The binder, a nanobody, covers a mixed surface on a LysR family transcriptional regulator from *Escherichia coli*. Part of it is greasy, built from a helix, a turn and a strand. Beside this runs a more polar helix face carrying glutamates, a glutamine and a tyrosine. Proteins of this family typically bind DNA through a winged helix-turn-helix domain near the N-terminus.

Target sequence: MMKIEPSILPSLAWFALIVRAGSFSIAASEMGITRAALSQNLKSLEERLNTKLIYRTTRNMSLTEEGQRLYEVLVSALGQIDDAL

Starting nanobody sequence: EVQLVESGGGLVQPGGSLRLSCAASDYLSSFFQVGWYRQAPGKGREFVAAILSSGSTLYADSVKGRFTISRDNSKNTVYLQMNSLRAEDTAVYYCAALSRGSPGYFYWGQGTQVTVSS

The predicted pose of the binder on its target:
């Protein structure tokens, strides 16, 4: 049985898309939502995990070690799901 | 400091092919991910394709089956083979890399123009 609540799964997918895009602006544009909504979603995810995943400044973002580890797992998992469908 | 230099852009007819190159100033093993992004006139930059250090590849839905990302570690270069090009593929193509480290940073190239026109 998974210990992760199902309600966190959309936020994990959004996190993976932010990292893939390399920018909050690019990710928000691709998803058709505001940067503020995306940033709020990430902040909520980090609070639920009690872990910082992304550092950002006005013009830059970078991944924490935890963020890199999580992204690597998410890309693998999402890729396996895509392969099964 | 990481530098990424794109090359291989140009003018091509619909249905044609181009291969883009991204030469990195550091070993590819120092990056977790290297990818291609594009920006068409008047639009935001969007993801195209990426290759992870594991060798796994990611593609935007709009390019799947037409574009192929690959790498040559001995040349510190990542390639984007673009086939069956369409007018909507016209854009400046940017290389970007996510470094390994704590933290990992994104680095961006200056871009190379691809124009698909009759």
């Amino acid at each position: 049985m998974m210990k992760i609540e199902p309600s966190i799964l959309p936020s994990l997918a959004w996190f993976a898309l932010i990292v893939r895009a390399g920018s909050f602006s690019i990710a928000a544009s691709e998803m058709g939502i505001t940067r503020a909504a995306l940033s709020q979603n990430l902040k909520s995810l980090e609070e639920r995990l009690n872990t910082k995943l992304i550092y950002r400044t006005t013009r830059n973002m970078s991944l924490t070690e935890e963020g890199q580890r999580l992204y690597e797992v998410l890309v693998s998992a999402l890729g396996q799901i895509d392969d099964a469908l | 400091e990481v530098q990424l230099v794109e090359s291989g852009g140009g003018l091509v007819q619909p249905g044609g092919s181009l291969r883009l190159s991204c030469a990195a100033s550091d070993y590819l093993s120092s990056f977790f991910q290297v990818g291609w992004y594009r920006q068409a006139p008047g639009k935001g930059r969007e993801f195209v394709a990426a290759i992870l250090s594991s060798g796994s590849t990611l593609y935007a839905d709009s390019v799947k089956g037409r574009f192929t990302i690959s790498r040559d570690n001995s040349k510190n270069t990542v390639y984007l083979q673009m086939n069956s090009l369409r007018a909507e593929d016209t854009a400046v193509y940017y290389c970007a890399a996510l470094s390994r480290g704590s933290p990992g940073y994104f680095y961006w190239g200056q871009g190379t123009q691809v124009t698909v026109s009759s």

On the target, the greasy part comprises Val19, Ala21, Gly22, Ile26, Met61 and Leu63, with Arg20, Glu30 and Ser62 close by. The polar helix presents Glu65, Gln68, Tyr71 and Glu72, then Val75. The binder's CDR3 runs along the strand, with Phe106 against target Val19, Gly22 and Met61. CDR1 and CDR2 meet the polar helix, and framework residues Tyr37, Arg45, Phe47 and Trp108 hold the flank around target Arg20 to Glu30.

Both the structures and the binding outcomes described here come from computation; none has been measured in a laboratory. Each design is compared with the baseline, the best one so far.

## Design 1: p.Gly101Arg

The change puts a long, positively charged side chain in the middle of CDR3. Gly101 has no side chain, and its backbone hydrogen-bonds to target Gln68. Computed binding goes down, and the baseline stays as it is. The backbone hydrogen bond survives, but neighboring Pro103 loses its contact with target Ser62. Arg101 gains no partner of its own, so its bulk and charge probably bring a cost without a return.

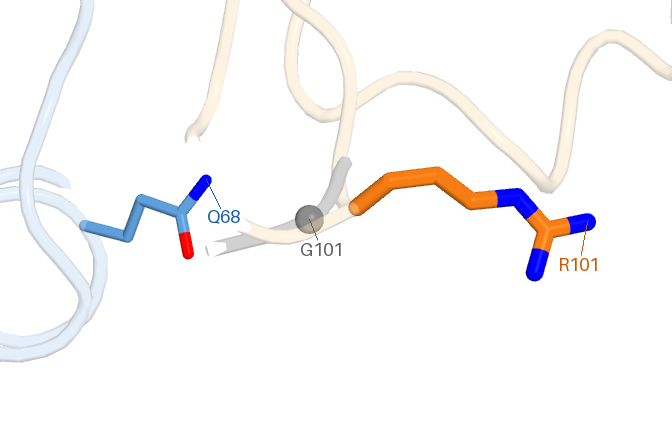
Close-up of p.Gly101Arg, with the old side chain in gray, the new one in orange and target Gln68 in blue. Dashes in these pictures mark polar contacts in a single prediction; the text follows the consensus of the predictions, so the two can differ.

## Design 2: p.Arg100Asn

Arg100 is next door in CDR3, where it only grazes target Gln68. The change swaps its long charged side chain for a short, neutral amide. It is predicted to be neutral, so the baseline is kept. Asn100 does hydrogen-bond to target Gln68, as one polar amide can with another, but the gain seems too small to matter, perhaps because the charge is given up.

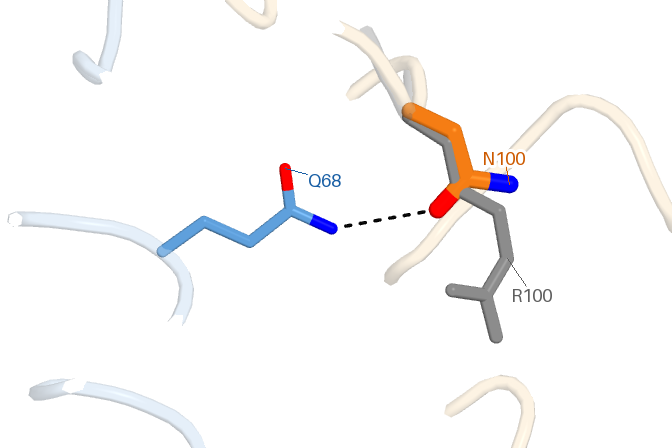
Close-up of p.Arg100Asn beside target Gln68.

## Design 3: p.Leu58Val and p.Pro103Gln

Two changes come together. Leu58, in CDR2, rests against target Arg20 and Val75; Pro103, in CDR3, sits on target Ser62. The pair is expected to reduce affinity, and neither change is carried forward. Val58 keeps only a faint touch on Arg20, while Gln103 hydrogen-bonds to Ser62 and reaches target Tyr55. The shorter valine may cover too little greasy surface, but the two effects cannot be separated.

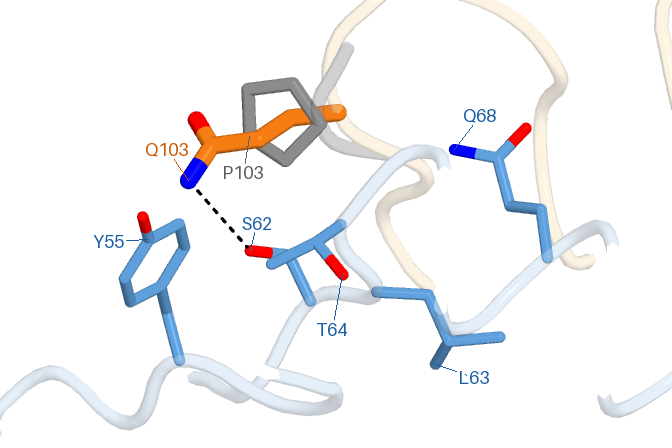
Close-up of p.Pro103Gln near target Tyr55, Ser62, Leu63, Thr64 and Gln68.

## Design 4: p.Ser99Glu

Ser99 lies early in CDR3, at the fringe of target Gln68. The change replaces a small polar side chain with a longer, negatively charged one. Computed binding is essentially unchanged, and the baseline stands. Glu99 is as peripheral as the serine was. Elsewhere, Phe106 gains a backbone-to-backbone hydrogen bond with target Met61 while Pro103 lets go of Ser62. A side chain this far out probably has little to influence.

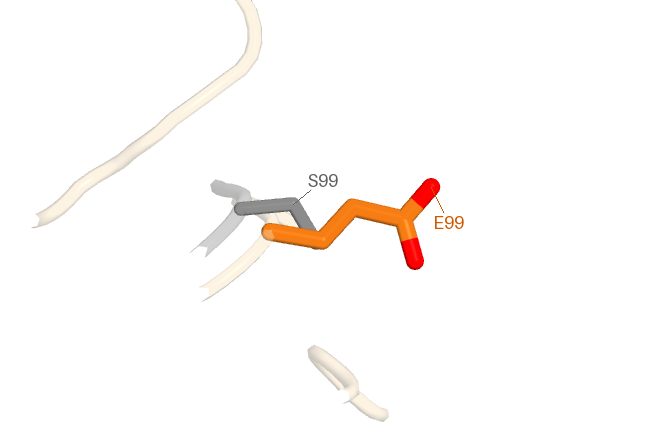
Close-up of p.Ser99Glu, where no target residue is close enough to be drawn.

## Design 5: p.Gly104Ser and p.Phe106Leu

Both changes are in CDR3. Gly104 pairs with target Leu63, backbone to backbone, and the ring of Phe106 covers target Val19, Gly22 and Met61. Together they are predicted to be deleterious, and the baseline does not move. Ser104 keeps the backbone pairing and adds contact with Gln68, but Leu106 reaches only Gly22, and Pro103 loses Ser62. The smaller, non-aromatic leucine probably leaves greasy surface uncovered, though the serine may share the blame.

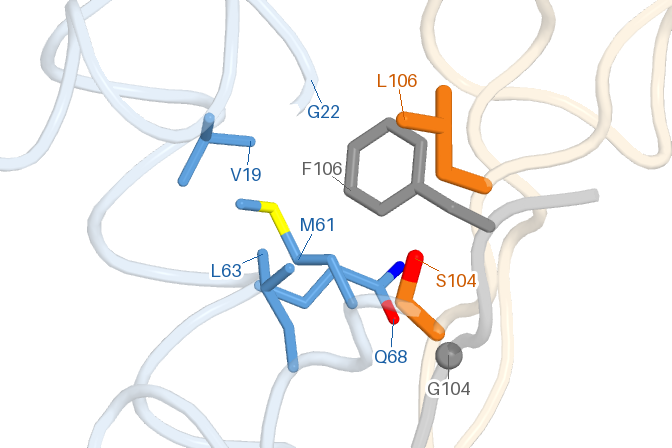
Close-up of p.Phe106Leu and p.Gly104Ser near target Val19, Gly22, Met61, Leu63 and Gln68.

## Design 6: p.Tyr105Glu

Tyr105, in CDR3, lays its ring against target Ser62. The change trades that aromatic ring for a negative charge. The prediction is neutral, and the baseline is retained. Glu105 scarcely reaches Ser62. Since losing the ring costs nothing visible, this contact with a small polar residue probably contributes little.

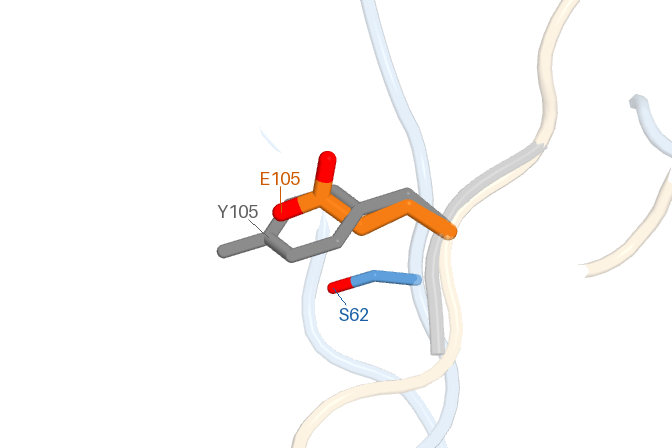
Close-up of p.Tyr105Glu beside target Ser62.

## Design 7: p.Leu52Ile and p.Leu98Arg

Leu52, in CDR2, touches target Val75. Leu98, at the start of CDR3, lies near target Val19 and Leu63 without pressing firmly on either. One change is a subtle reshaping; the other brings in a positive charge. Computed binding drops sharply, and both are set aside. The whole binder shifts. Arg98 hydrogen-bonds to the backbone of Val19, and the binder's Lys64 forms a salt bridge with target Asp82, but the backbone hydrogen bonds from Gly101 and Gly104 are lost. A charge facing a greasy patch is the likelier cause, though the pair leaves this unproven.

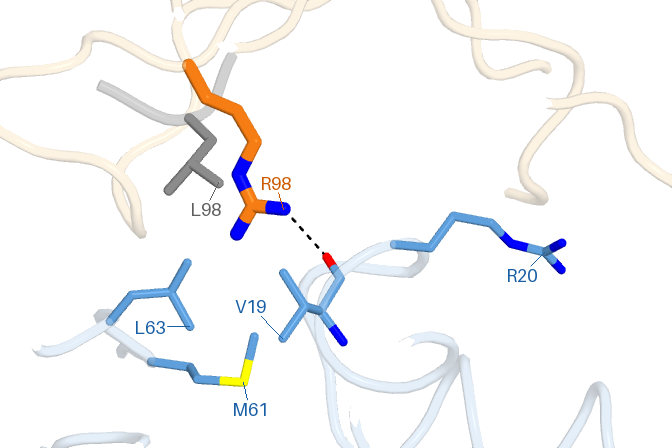
Close-up of p.Leu98Arg near target Val19, Arg20, Met61 and Leu63.

## Design 8: p.Ser102Asn

Ser102, toward the tip of CDR3, only brushes target Glu65. The change keeps the side chain polar but makes it larger. It is predicted to be neutral, so the baseline is unaltered. Asn102 now rests on Glu65 and hydrogen-bonds to its backbone. The extra contact sits at the edge of the interface, which may be why it earns so little.

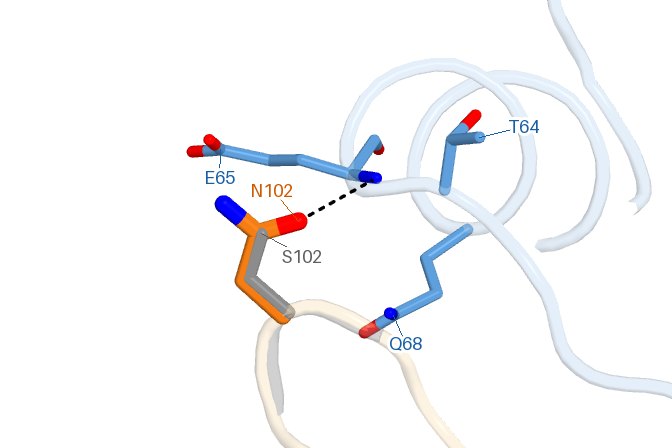
Close-up of p.Ser102Asn near target Thr64, Glu65 and Gln68.

## Design 9: p.Pro103Leu

Pro103 is changed again, this time alone and to a flexible, greasy side chain. In the baseline it sits on target Ser62. Computed binding holds level, and the proline stays. Leu103 leaves Ser62 for target Tyr55 and Thr64, and Lys64 of the binder pairs with target Asp82. One modest set of contacts seems to have replaced another.

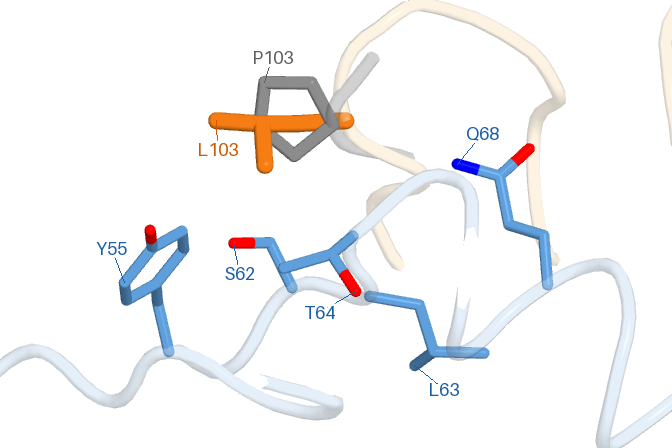
Close-up of p.Pro103Leu near target Tyr55, Ser62, Leu63, Thr64 and Gln68.

## Design 10: p.Gly101His and p.Ser102Tyr

Two small neighbors in CDR3 both become ring-bearing residues. Gly101 supplies the backbone hydrogen bond to target Gln68, and Ser102 skims target Glu65. The pair is expected to reduce affinity by a wide margin, and the baseline remains. His101 has no steady contact with the target, so the hydrogen bond to Gln68 is gone; Tyr102 leans on target Tyr55 instead. Two bulky side chains in a row probably disturb the loop, but the share of each is unknown.

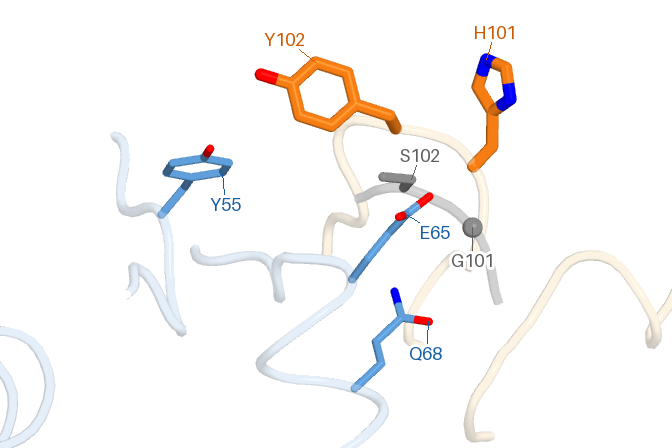
Close-up of p.Ser102Tyr and p.Gly101His near target Tyr55, Glu65 and Gln68.

## Design 11: p.Ser102Thr

Here Ser102 changes alone, gaining one methyl group while keeping its hydroxyl. The serine merely skims target Glu65. The result is predicted to be neutral, and the baseline carries on. Thr102 makes fuller contact with Glu65, but so small an addition beside a charged residue probably has little to offer.

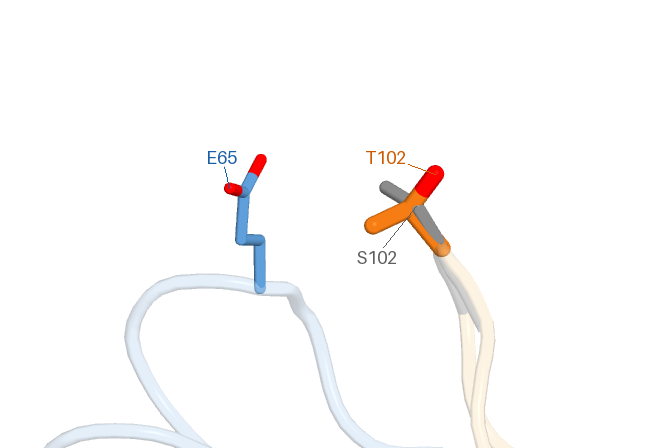
Close-up of p.Ser102Thr beside target Glu65.

## Design 12: p.Leu52Val

Leu52 of CDR2 touches target Val75, and the change shortens it while keeping it greasy. Computed binding stays about where it was, as does the baseline. Val52 has no lasting contact with the target, but the binder's Lys64 forms a salt bridge with target Asp82. That pairing of opposite charges may offset the lost greasy contact.

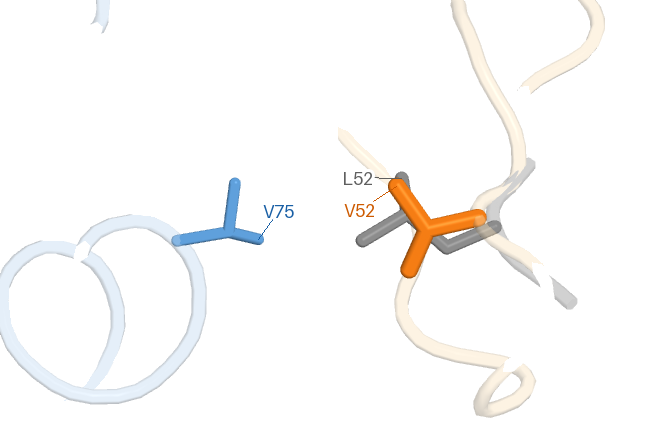
Close-up of p.Leu52Val beside target Val75.

## Design 13: p.Gly104Gln

Gly104 pairs backbone to backbone with target Leu63. The change adds a long polar side chain at that point. It is predicted to be deleterious, and the glycine is kept. Gln104 preserves the pairing and adds contacts with Leu63 and Gln68, including a hydrogen bond to Gln68. Meanwhile Gly101 loses its backbone hydrogen bond to Gln68, and Pro103 loses Ser62. The added bulk probably displaces contacts that were already in place.

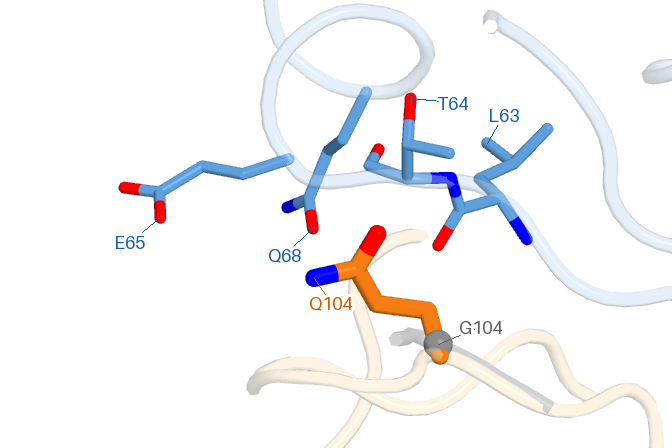
Close-up of p.Gly104Gln near target Leu63, Thr64, Glu65 and Gln68.

## Design 14: p.Phe32Ser and p.Pro103Ile

Phe32, in CDR1, lies against target Tyr71 and Glu72, and Pro103 sits on target Ser62. One change removes an aromatic ring; the other installs a branched, greasy side chain. Computed binding goes up, and both changes enter the baseline. The contacts do not explain why: Ser32 barely reaches Glu72, Ile103 touches its surroundings only lightly, and Leu52 loses Val75. Nor can the gain be assigned to either change.

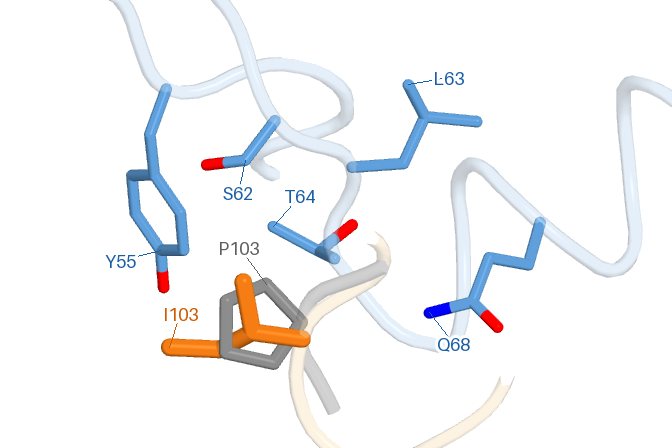
Close-up of p.Pro103Ile near target Tyr55, Ser62, Leu63, Thr64 and Gln68.

## Design 15: p.Ser32Leu

Position 32 now holds serine, which has only a marginal touch on target Glu72. The change gives it a medium-sized, greasy side chain. It is predicted to be beneficial, and Leu32 joins the baseline. Leu32 rests on target Gln68, Tyr71 and Glu72, and Leu52 recovers its contact with Val75. A greasy side chain probably suits the ring of Tyr71 better than a small polar one.

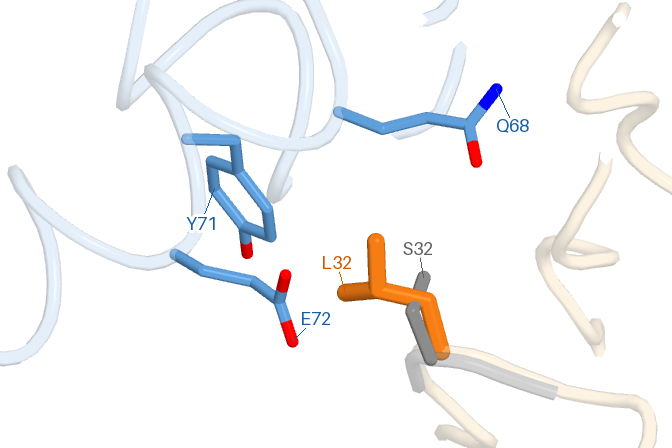
Close-up of p.Ser32Leu near target Gln68, Tyr71 and Glu72.

## Design 16: p.Leu32Phe

This change returns the original phenylalanine to position 32, now with Ile103 in place. Leu32 touches target Gln68, Tyr71 and Glu72. Computed binding goes down, so leucine stays in the baseline. Phe32 keeps Gln68 and Glu72 but loses Tyr71, which Leu98 now touches instead. The larger, stiffer ring probably fits this spot less well than leucine does.

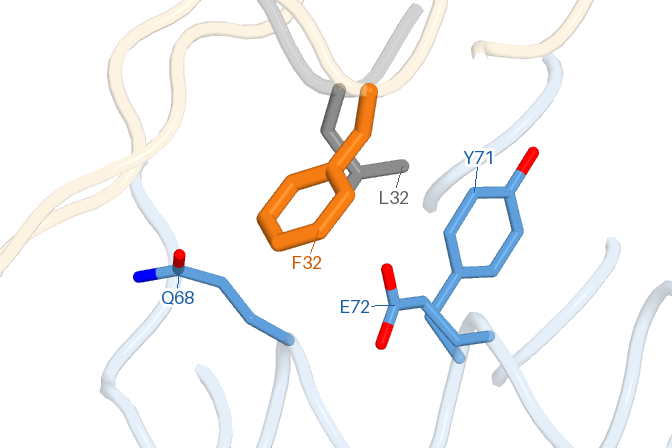
Close-up of p.Leu32Phe near target Gln68, Tyr71 and Glu72.

## Design 17: p.Leu98Trp

In the present baseline, Leu98 at the start of CDR3 rests on target Leu63. The change brings in a large aromatic side chain. It is expected to enhance affinity, and Trp98 is carried forward. It spreads over target Val19, Gly22, Met61, Ser62 and Leu63 and hydrogen-bonds to the backbone of Val19. Phe106 gives up Val19 and Met61, while Gln33 gains a hydrogen bond to the backbone of Arg20. Broad greasy coverage is the likely reason.

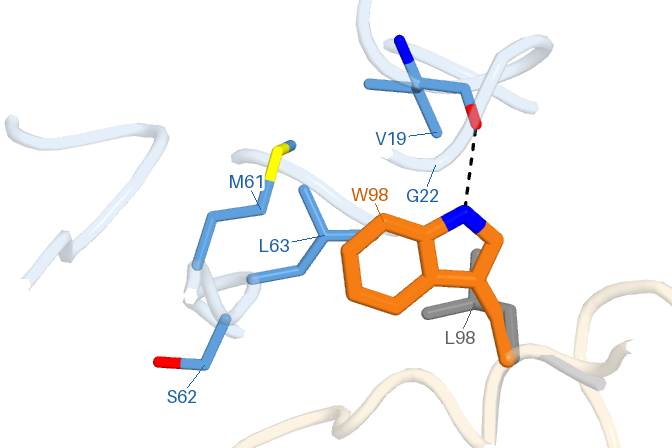
Close-up of p.Leu98Trp near target Val19, Gly22, Met61, Ser62 and Leu63.

## Design 18: p.Leu52Asp and p.Phe106Ala

Leu52 now touches target Tyr71 and Val75, and Phe106 covers Gly22. One change puts a negative charge in CDR2; the other cuts a CDR3 ring back to a methyl group. Computed binding falls steeply, and the baseline is untouched. The model no longer places the binder reliably, so new contacts cannot be read. Losing two greasy side chains at once is a plausible cause, with the shares unknown.

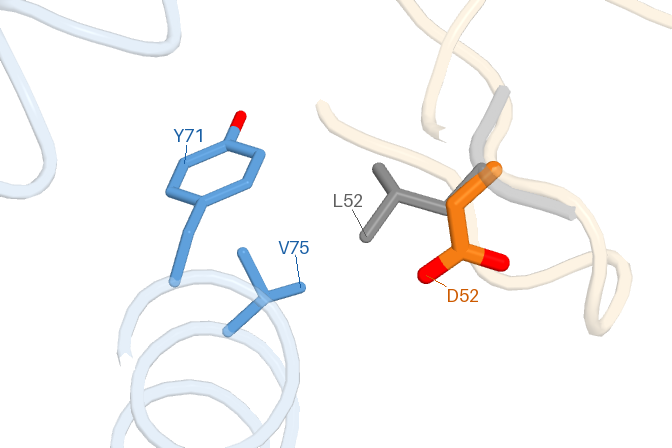
Close-up of p.Leu52Asp laid onto the earlier design's pose, near target Tyr71 and Val75.

## Design 19: p.Leu52Tyr and p.Phe106Tyr

The same two positions both become tyrosine, from the same starting contacts: Leu52 with target Tyr71 and Val75, Phe106 with Gly22. The pair is predicted to be strongly deleterious, and neither change is kept. Again no trustworthy placement emerges, so the contacts cannot say why. Extra size at 52 and an added hydroxyl at 106 may both be poorly accommodated.

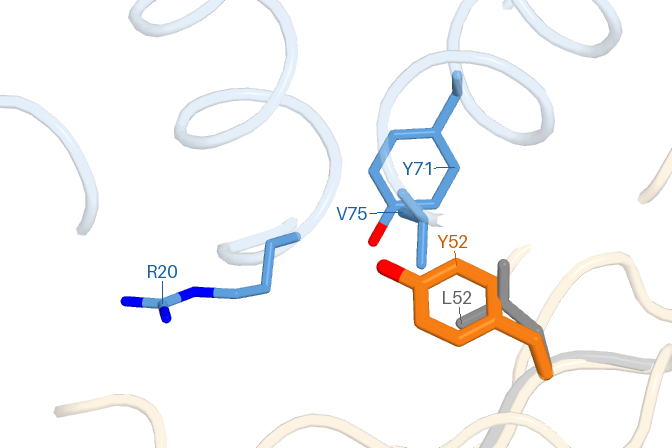
Close-up of p.Leu52Tyr laid onto the earlier design's pose, near target Arg20, Tyr71 and Val75.

## The final design

The best design is the one with p.Phe32Leu, p.Leu98Trp and p.Pro103Ile relative to the start. Its computed binding is far better than the starting nanobody's, and its predicted interface is confident. In this pose Arg100 also forms a salt bridge with target Glu72.

Final nanobody sequence: EVQLVESGGGLVQPGGSLRLSCAASDYLSSFLQVGWYRQAPGKGREFVAAILSSGSTLYADSVKGRFTISRDNSKNTVYLQMNSLRAEDTAVYYCAAWSRGSIGYFYWGQGTQVTVSS

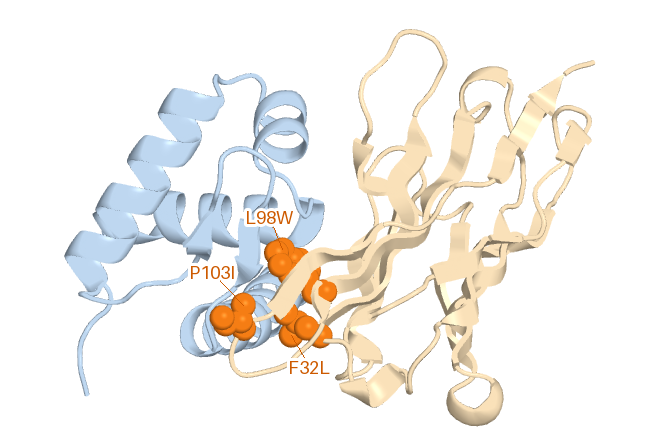
The whole final complex, with the target in pale blue, the binder in pale orange and the side chains that differ from the start as orange spheres.

## What this surface asks of a binder

The predictions favor greasy cover over the target's Val19, Gly22, Met61 and Leu63. Position 98 delivers it best with a large aromatic: tryptophan improves on leucine, whereas arginine appears only in a pair that fares much worse. At position 32, against target Tyr71 and its neighbors, leucine outperforms both serine and phenylalanine once Ile103 is present.

Gly101 and Gly104 are best left alone. Their backbones bond to target Gln68 and Leu63, and every larger side chain tried there accompanies a loss, although only arginine at 101 and glutamine at 104 were tested singly. Phe106 also looks worth keeping, since leucine, alanine and tyrosine all appear in losing pairs. At position 52, valine is tolerated in the starting design, while isoleucine, aspartate and tyrosine occur only in pairs that fail badly. Leu58 is less certain, as its one change came with another.

Positions 99, 100, 102 and 105 accept single changes with little effect in the starting design, so they offer freedom more than gain. Position 103 tolerates leucine, and the merit of isoleucine there is unproven by itself. The framework contacts from Tyr37, Arg45, Phe47 and Trp108 were never varied, so their importance is presumed.

What to avoid is charge facing the greasy patch, bulk on the CDR3 glycines, and counting a new hydrogen bond as a gain in itself. Asn100, Asn102 and Gln104 each add one, and none is predicted to improve binding.